The target is BfpH from Roseobacteraceae, possibly a single domain of it, and the binder is a 65-residue minibinder.

Target sequence: MLSLVTAACIGQAAAAYNIDPVVIAAIMRTEGGTVGQYTENTNGTRDLGPMQINDDVWVGEVADHFFRGNERLAERELLNNGCFNVRAGAWILRRNIDLSDGDVLEGVGRYHSWTVRHKERYKGAFMRSIRSITGISRN

Starting binder sequence: MTEEEKEKKFEEVEEKYPEIFKKMLDEVNKYTSFDPPLSKMIALYFALEEYYDEDEVVKILFEED

Every structure and outcome below was computed, not measured, so any of the predicted effects on binding could be wrong.

## Round 1: Y31F/F34P

This round tried two mutations in the binder, Y31F on helix 2 and F34P in the loop after it. Predicted binding was much weaker, and the starting design stayed the current lead. In the lead, the binder's Tyr31 rested against the target's Thr134 and Ile136, while Phe34 sat against the target's Asp20, Val22 and Val23. The model could not place the variant reliably, so its new contacts are unknown. Proline is smaller than phenylalanine and has no aromatic ring, which may have cost contact with the two valines, but the round does not separate the two changes.

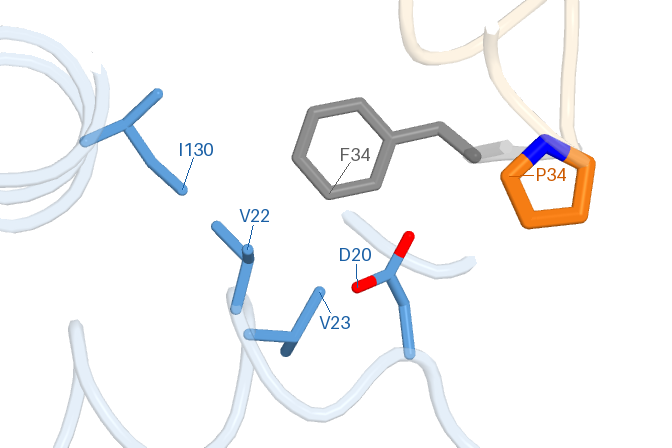
Close-up of F34P, with the old side chain in gray, the new one in orange and the target's Asp20, Val22, Val23 and Ile130 in blue. These views use one predicted model apiece and draw its polar contacts as dashes; the description keeps to bonds found in a majority of the models.

## Round 2: E54R/F62Y

Both mutations were on the binder's helix 4: E54R and F62Y. Together they were computed to be strongly unfavorable, and the lead did not change. Glu54 had formed a salt bridge with the target's Arg128, and Phe62 had lain against the target's Leu105 and Lys123. No trustworthy position came out for either new side chain. An arginine at 54 would bring positive charge toward the target's Arg128, where there had been an attraction, and that is a likely part of the problem. The share due to F62Y is unknown.

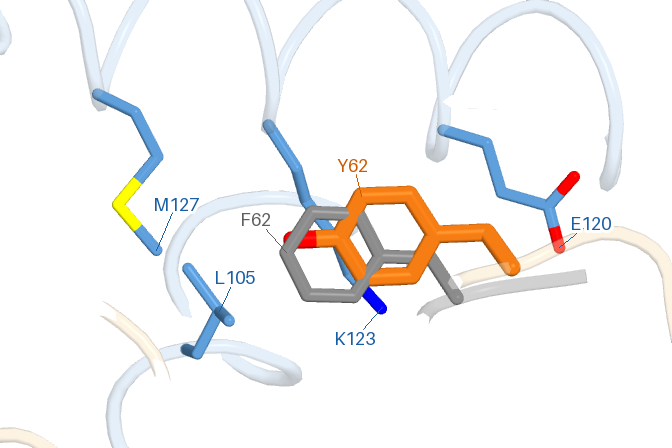
Close-up of F62Y with the target's Leu105, Glu120, Lys123 and Met127.

## Round 3: F46N

A single mutation, F46N, was made in the middle of the binder's helix 3. Predicted binding was far weaker, so the lead was kept. Phe46 had been in contact with the target's Ile130, Arg131 and Ile136, a patch with two greasy isoleucines. Asparagine is smaller and polar, so it probably offered those isoleucines much less. The variant's own contacts could not be modelled with confidence, but as the only change, F46N accounts for the whole predicted loss.

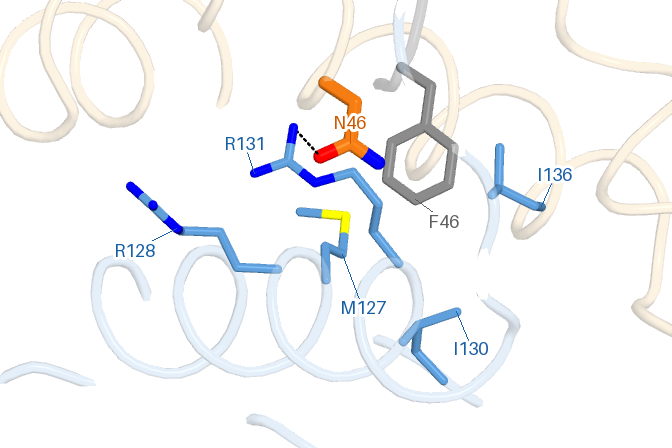
Close-up of F46N with the target's Met127, Arg128, Ile130, Arg131 and Ile136.

## Round 4: L38I/F46Y

Two helix 3 mutations in the binder were combined, L38I near the start of the helix and F46Y further along. The pair was computed to be highly unfavorable, and the current lead stood. Leu38 had touched the target's Val104; Phe46 had covered Ile130, Arg131 and Ile136. Where the new side chains would settle was not clear from the model. Tyrosine keeps the ring but adds a polar hydroxyl, which may fit poorly beside the target's isoleucines. L38I could also have contributed.

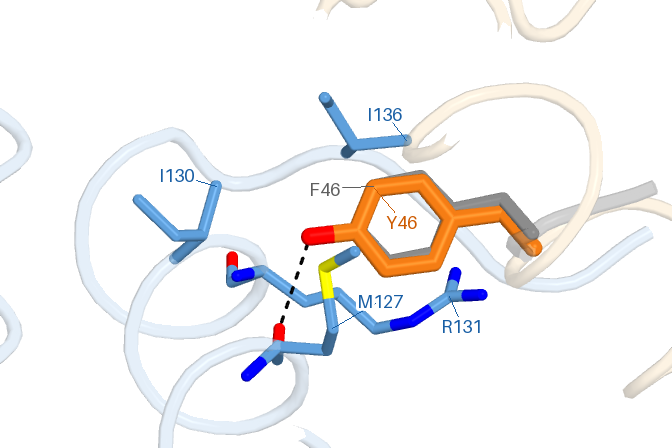
Close-up of F46Y with the target's Met127, Ile130, Arg131 and Ile136.

## Round 5: F46L

F46L was tested alone on the binder's helix 3. Predicted binding was weaker, though the drop was smaller than in the earlier rounds, and the lead was unchanged. Leu46 still met the target's Arg131 and Ile136 but no longer reached Ile130. Elsewhere, the binder's Phe62 gained contact with the target's Met127, while Tyr45 lost Gly124 and Glu50 lost Asn139. Leucine is hydrophobic but smaller than phenylalanine, which may explain a partial loss.

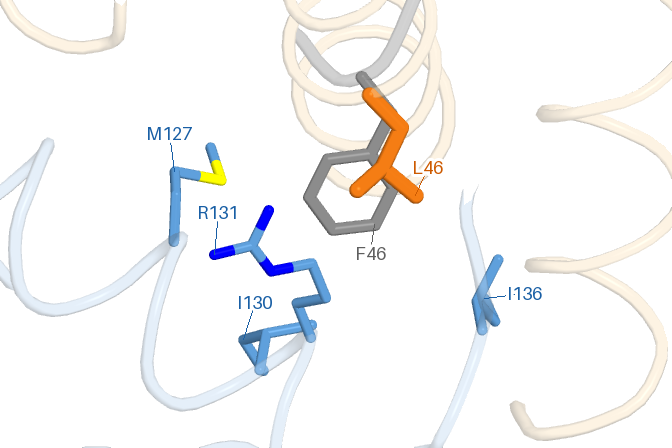
Close-up of F46L with the target's Met127, Ile130, Arg131 and Ile136.

## Round 6: M41R

The one mutation here was M41R, on the binder's helix 3. It was computed to be very unfavorable, and the lead remained in place. Met41 had rested against the target's Leu105, a hydrophobic pairing. Arginine is longer and carries a positive charge, so it was probably a poor partner for that leucine. The target's acidic Asp103 is close by, but any benefit from it did not rescue the prediction. The model gave no dependable view of Arg41.

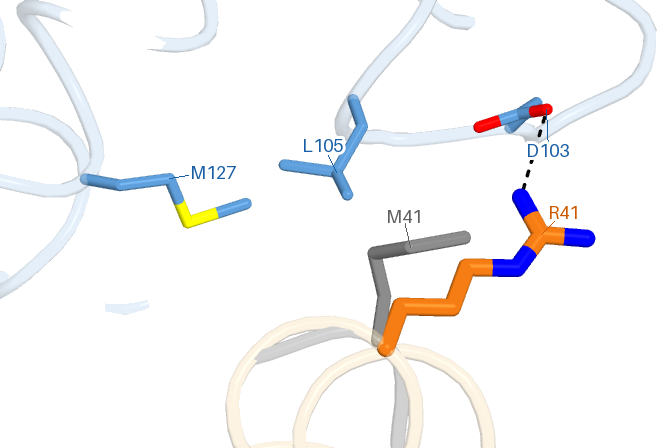
Close-up of M41R with the target's Asp103, Leu105 and Met127.

## Round 7: E27D/F62P

E27D on the binder's helix 2 was joined with F62P on helix 4. Predicted binding fell a long way, and the design was not carried forward. Glu27 had touched the target's Ile136, and Phe62 had covered Leu105 and Lys123. Neither replacement could be positioned with confidence. Proline removes the aromatic ring and is known to disrupt helices, so F62P is the more obvious suspect, although aspartate's shorter side chain may also have mattered.

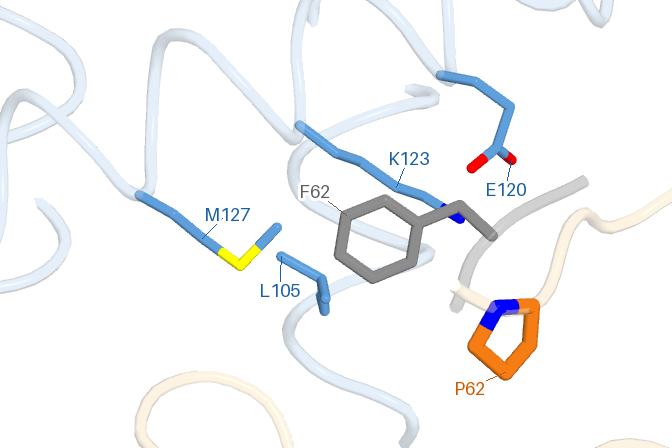
Close-up of F62P with the target's Leu105, Glu120, Lys123 and Met127.

## Round 8: E27N/L38M

This round paired E27N on the binder's helix 2 with L38M on helix 3. The combination was predicted to bind far more weakly, leaving the lead as it was. Glu27 had been against the target's Ile136 and Leu38 against Val104. With no reliable placement for the variant, the contacts do not explain the result. Methionine is still hydrophobic, so its chemistry alone gives no clear reason for so large a drop, and the two mutations cannot be told apart.

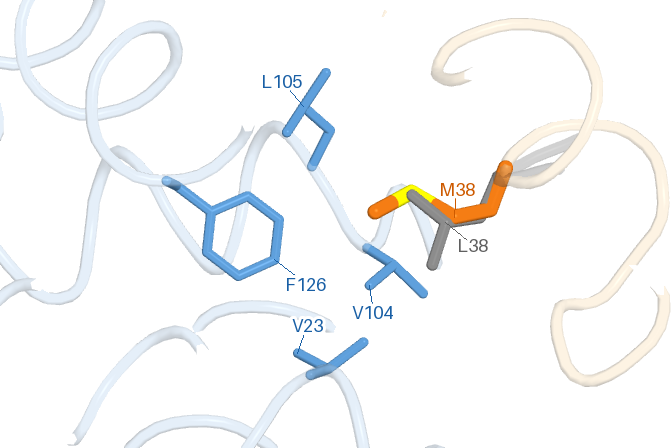
Close-up of L38M with the target's Val23, Val104, Leu105 and Phe126.

## Round 9: D35E/E54F

The mutations were D35E, in the binder's loop before helix 3, and E54F on helix 4. Predicted binding was far stronger, and this design became the current lead. Asp35 had only grazed the target's Val104, and Glu35 made no lasting contact. At 54, the salt bridge to the target's Arg128 was lost, but Phe54 lay across Arg121, Gly124, Ala125 and Arg128. The larger aromatic side chain probably paid for the lost charge pairing by covering more of the target.

Other contacts shifted too. The binder's Glu50 gained a salt bridge with the target's Arg131, Asp55 gained one with Arg121, and Tyr45 met Arg128, while Val28 lost Ile136. The round did not test E54F without D35E.

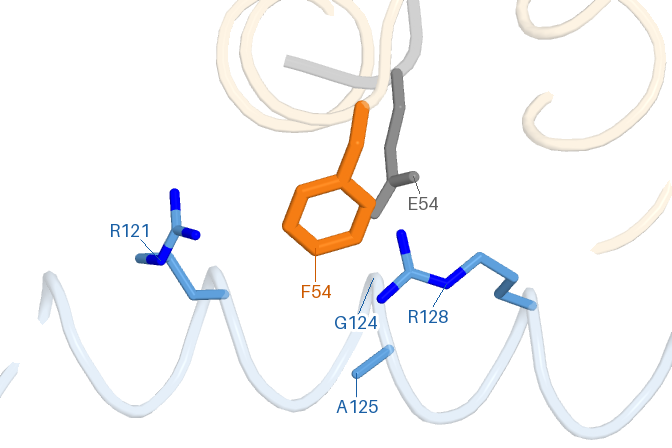
Close-up of E54F with the target's Arg121, Gly124, Ala125 and Arg128.

## Round 10: F46E/E49D

Starting from the new lead, F46E and E49D were introduced together on the binder's helix 3. They were computed to be strongly unfavorable, so the lead was retained. Phe46 had covered the target's Ile130, Arg131 and Ile136, while Glu49 had formed salt bridges with Arg131 and Arg138. The variant had no pose that could be trusted. Glutamate at 46 might have been expected to attract Arg131, but a charge beside two isoleucines is probably costly. The effect of E49D was not isolated.

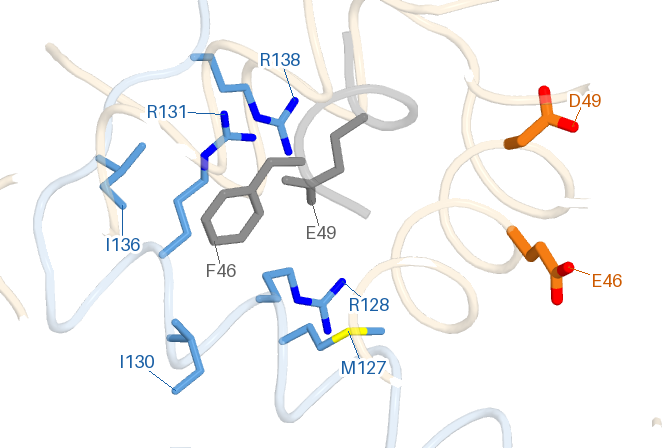
F46E and E49D laid onto the earlier design's pose, with the target's Met127, Arg128, Ile130, Arg131, Ile136 and Arg138.

## Round 11: I42F/L61G

I42F on the binder's helix 3 was combined with L61G on helix 4. Predicted binding was much weaker, and the lead held. Ile42 had fitted against the target's Met127 and Ile130, while Leu61 had made only slight contact with Met127. The new arrangement could not be resolved. Phenylalanine is bulkier than isoleucine and may not fit the same space, but glycine, which removes a side chain and loosens helices, could equally be responsible.

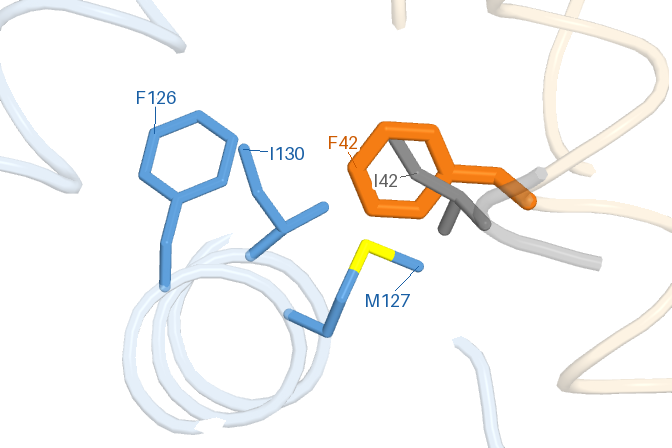
Close-up of I42F with the target's Phe126, Met127 and Ile130.

## Round 12: E27Y/V58Y

Two tyrosines were placed in the binder, E27Y on helix 2 and V58Y on helix 4. The pair was computed to be very unfavorable and was not adopted. Glu27 had touched the target's Ile136, and Val58 had sat against Glu120. How the tyrosines would meet the target remained unclear. Both are larger than the residues they replaced, so crowding is a plausible cause, at one site or both.

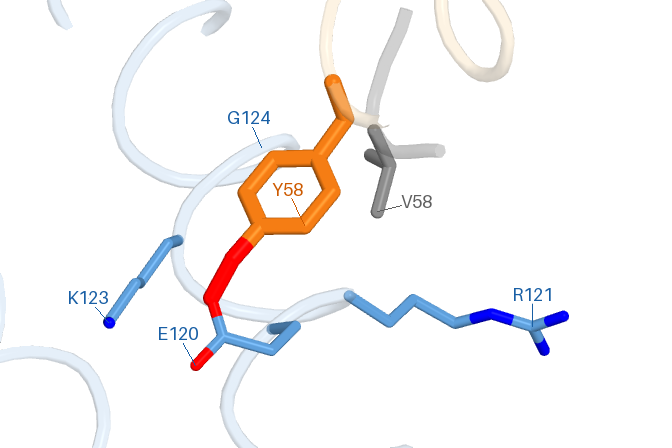
Close-up of V58Y with the target's Glu120, Arg121, Lys123 and Gly124.

## Round 13: F34L/E49D

F34L in the binder's loop was tested with E49D on helix 3. Predicted binding was essentially unchanged, and the lead was kept. Leu34 still touched the target's Asp20 and Val22 but gave up Val23 and Ile130. Asp49 kept its salt bridges with Arg131 and Arg138, and its backbone formed a hydrogen bond to Arg138. The binder's Glu50 lost its salt bridge with Arg131, while the closeness of two negative charges, the binder's Glu63 and the target's Glu120, was relieved.

Leucine kept position 34 hydrophobic and aspartate kept 49 negative, which may be why the pair was tolerated. This also makes F46E the likelier culprit in round 10.

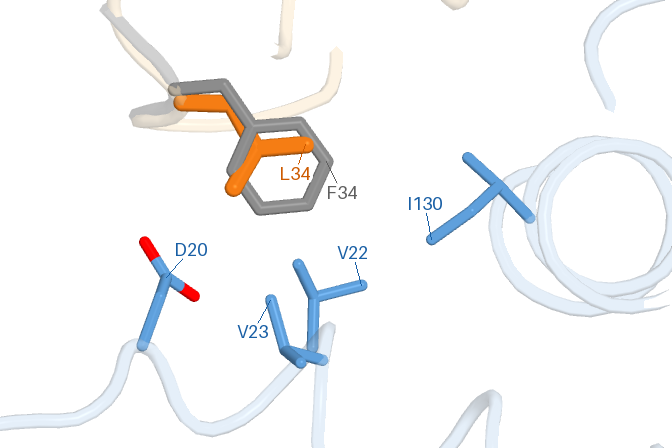
Close-up of F34L with the target's Asp20, Val22, Val23 and Ile130.

## Round 14: Y31K

Y31K was a lone mutation on the binder's helix 2. It was computed to be favorable, and the design became the current lead. Tyr31 had rested on the target's Ile136; Lys31 made only light contact with Thr134, Gly135 and Ile136. The binder's Glu49 gained a salt bridge with the target's Arg128, while Phe54 lost Ala125. The thinner contact at 31 does not itself explain the gain. The added charge pairing at Glu49 may have helped, though it lies at another position.

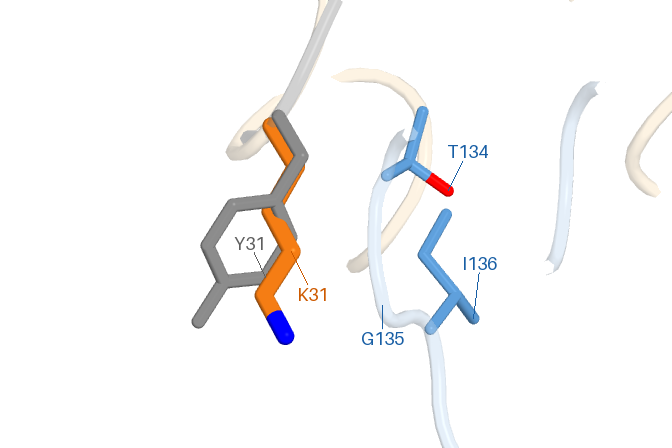
Close-up of Y31K with the target's Thr134, Gly135 and Ile136.

## Round 15: Y45F/E50K

Two helix 3 mutations in the binder, Y45F and E50K, were made on the new lead. Predicted binding was weaker, and the lead stayed put. Phe45 kept its contacts with the target's Gly124 and Met127 but lost the hydrogen bond that Tyr45 had made to Gly124's backbone. Glu50 had formed a salt bridge with Arg131, touched Arg138 and Asn139, and hydrogen-bonded to Asn139's backbone; Lys50 only skimmed Asn139.

The binder's Ile20 and Lys23 also lost Asn139, while Phe54 regained Ala125. Reversing the charge at 50, near the target's arginines, is the likeliest cause, but Y45F may have added to it.

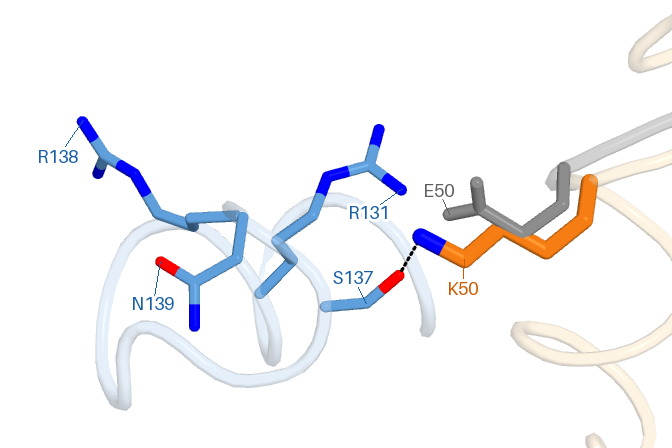
Close-up of E50K with the target's Arg131, Ser137, Arg138 and Asn139.

## Round 16: F46D/E49L

F46D and E49L were combined on the binder's helix 3. Predicted binding was far weaker, and the design was dropped. Phe46 had covered the target's Ile130, Arg131 and Ile136, and Glu49 had formed salt bridges with Arg128 and Arg131. The model left the new contacts undecided. The swap put a charge where the target is greasy and a greasy residue where it is charged, so both changes probably hurt.

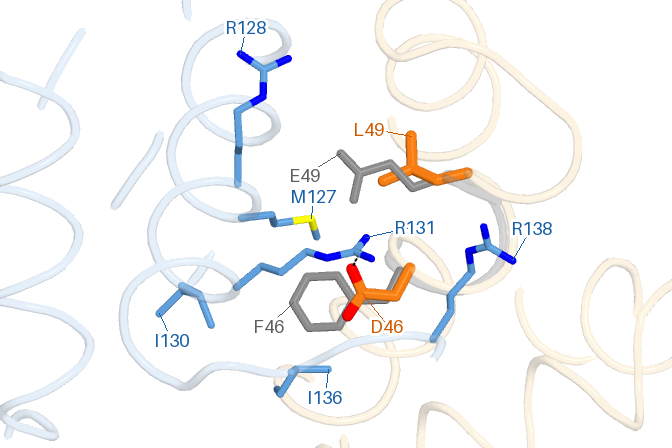
Close-up of F46D and E49L with the target's Met127, Arg128, Ile130, Arg131, Ile136 and Arg138.

## Round 17: M24I/F46M

M24I on the binder's helix 2 was paired with F46M on helix 3. The pair was computed to be strongly unfavorable, and the lead was unchanged. Met24 had made light contact with the target's Arg131, Ile136, Ser137 and Asn139; Ile24 had no stable contact. Met46 kept Ile130 and Arg131 and gained Met127, but lost Ile136. The binder's Tyr45 also lost Gly124, and Glu63 lost Glu120. These are modest changes, and they do not fully explain so large a predicted drop.

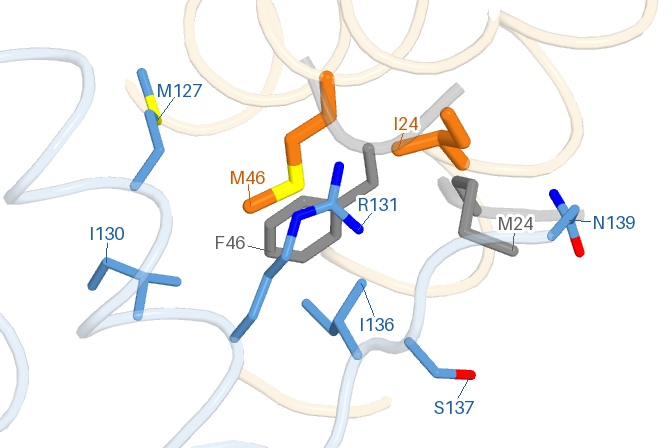
Close-up of F46M and M24I with the target's Met127, Ile130, Arg131, Ile136, Ser137 and Asn139.

## Round 18: M24L/L38D

This time M24L on the binder's helix 2 accompanied L38D on helix 3. Predicted binding was much weaker, and the lead remained. Leu24 kept most of Met24's light contacts, missing only Asn139. Asp38 still touched the target's Leu105 but came close to Asp103, and repulsion between the two negative charges is a probable cause.

Nearby, the binder's Ser33 gained hydrogen bonds to the target's Asp20 and Lys31 met Thr134, but Ile20 and Lys23 lost Asn139 and Phe34 lost Asp20.

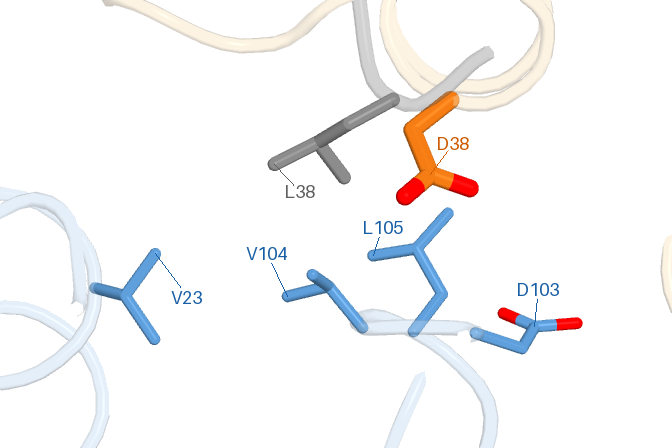
Close-up of L38D with the target's Val23, Asp103, Val104 and Leu105.

## Round 19: E3K/F46L

E3K on the binder's helix 1 was combined with F46L on helix 3. Predicted binding was stronger, and this design became the current lead. Glu3 had been near the target's Asp103, like charge facing like; Lys3 made no steady contact, so removing that repulsion may have helped. Leu46 kept Arg131 and Ile136 but gave up Ile130, as it had in round 5.

The binder's Leu38 gained Leu105 and Phe54 gained Ala125, while Glu49 lost Arg128, Val58 lost Glu120 and Phe62 lost Leu105. F46L alone had looked unfavorable in the starting design, but the background had since changed, so the gain cannot be assigned to E3K with certainty.

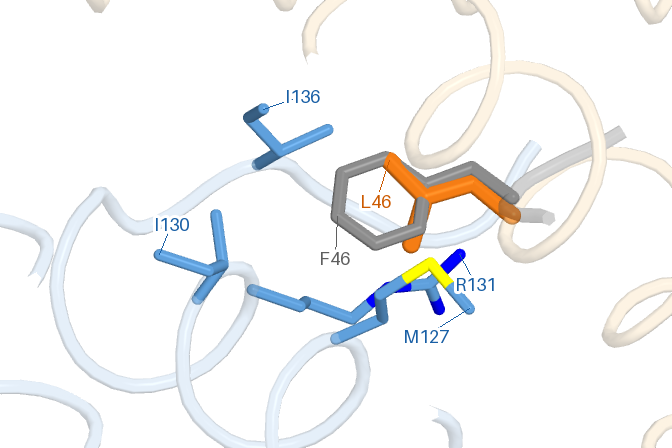
Close-up of F46L with the target's Met127, Ile130, Arg131 and Ile136.

## The best design

The round 19 design was the best overall, with predicted binding far stronger than the start. It carries E3K/Y31K/D35E/F46L/E54F.

Final binder sequence: MTKEEKEKKFEEVEEKYPEIFKKMLDEVNKKTSFEPPLSKMIALYLALEEYYDFDEVVKILFEED

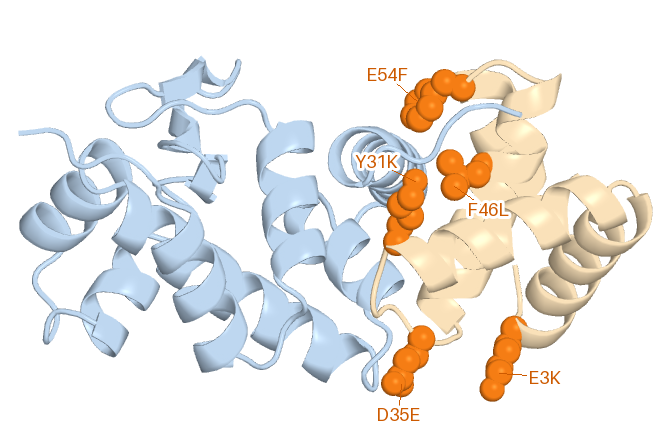
The whole final complex, with the target in pale blue, the binder in pale orange and the side chains that differ from the start as orange spheres.

## What this target wants from a binder

The predictions favor a hydrophobic center on the binder's helix 3, flanked by acids. Position 46, facing the target's Ile130, Arg131 and Ile136, wants a hydrophobic side chain. Asparagine was poor there by itself, and tyrosine, methionine, aspartate and glutamate were poor in pairs. Phenylalanine or leucine can serve, depending on the rest of the design. Met41, against Leu105, should not become arginine. Ile42 and Leu38 are best left alone, though their replacements were tested only in pairs.

Positions 49 and 50 want negative charge for the target's Arg131 and Arg138. Aspartate at 49 was tolerated in one pair; lysine at 50 and leucine at 49 appeared in weaker ones. Tyr45 is worth keeping for its contacts with Gly124 and Met127.

On helix 4, a broad aromatic at 54 is favored over Arg121, Gly124, Ala125 and Arg128, while arginine there looks risky. Phe62 is best kept, since both tested replacements came in much weaker pairs. In the loop, position 34 wants a hydrophobic side chain near Val22: leucine roughly held its own, while proline fared badly in its pair.

On helix 2, lysine at 31 was favorable by itself, and Glu27 is safest unchanged. Near Asp103, added negative charge is best avoided, as L38D suggests and E3K hints. The roles of E3K and D35E remain unsettled, because neither was tested alone.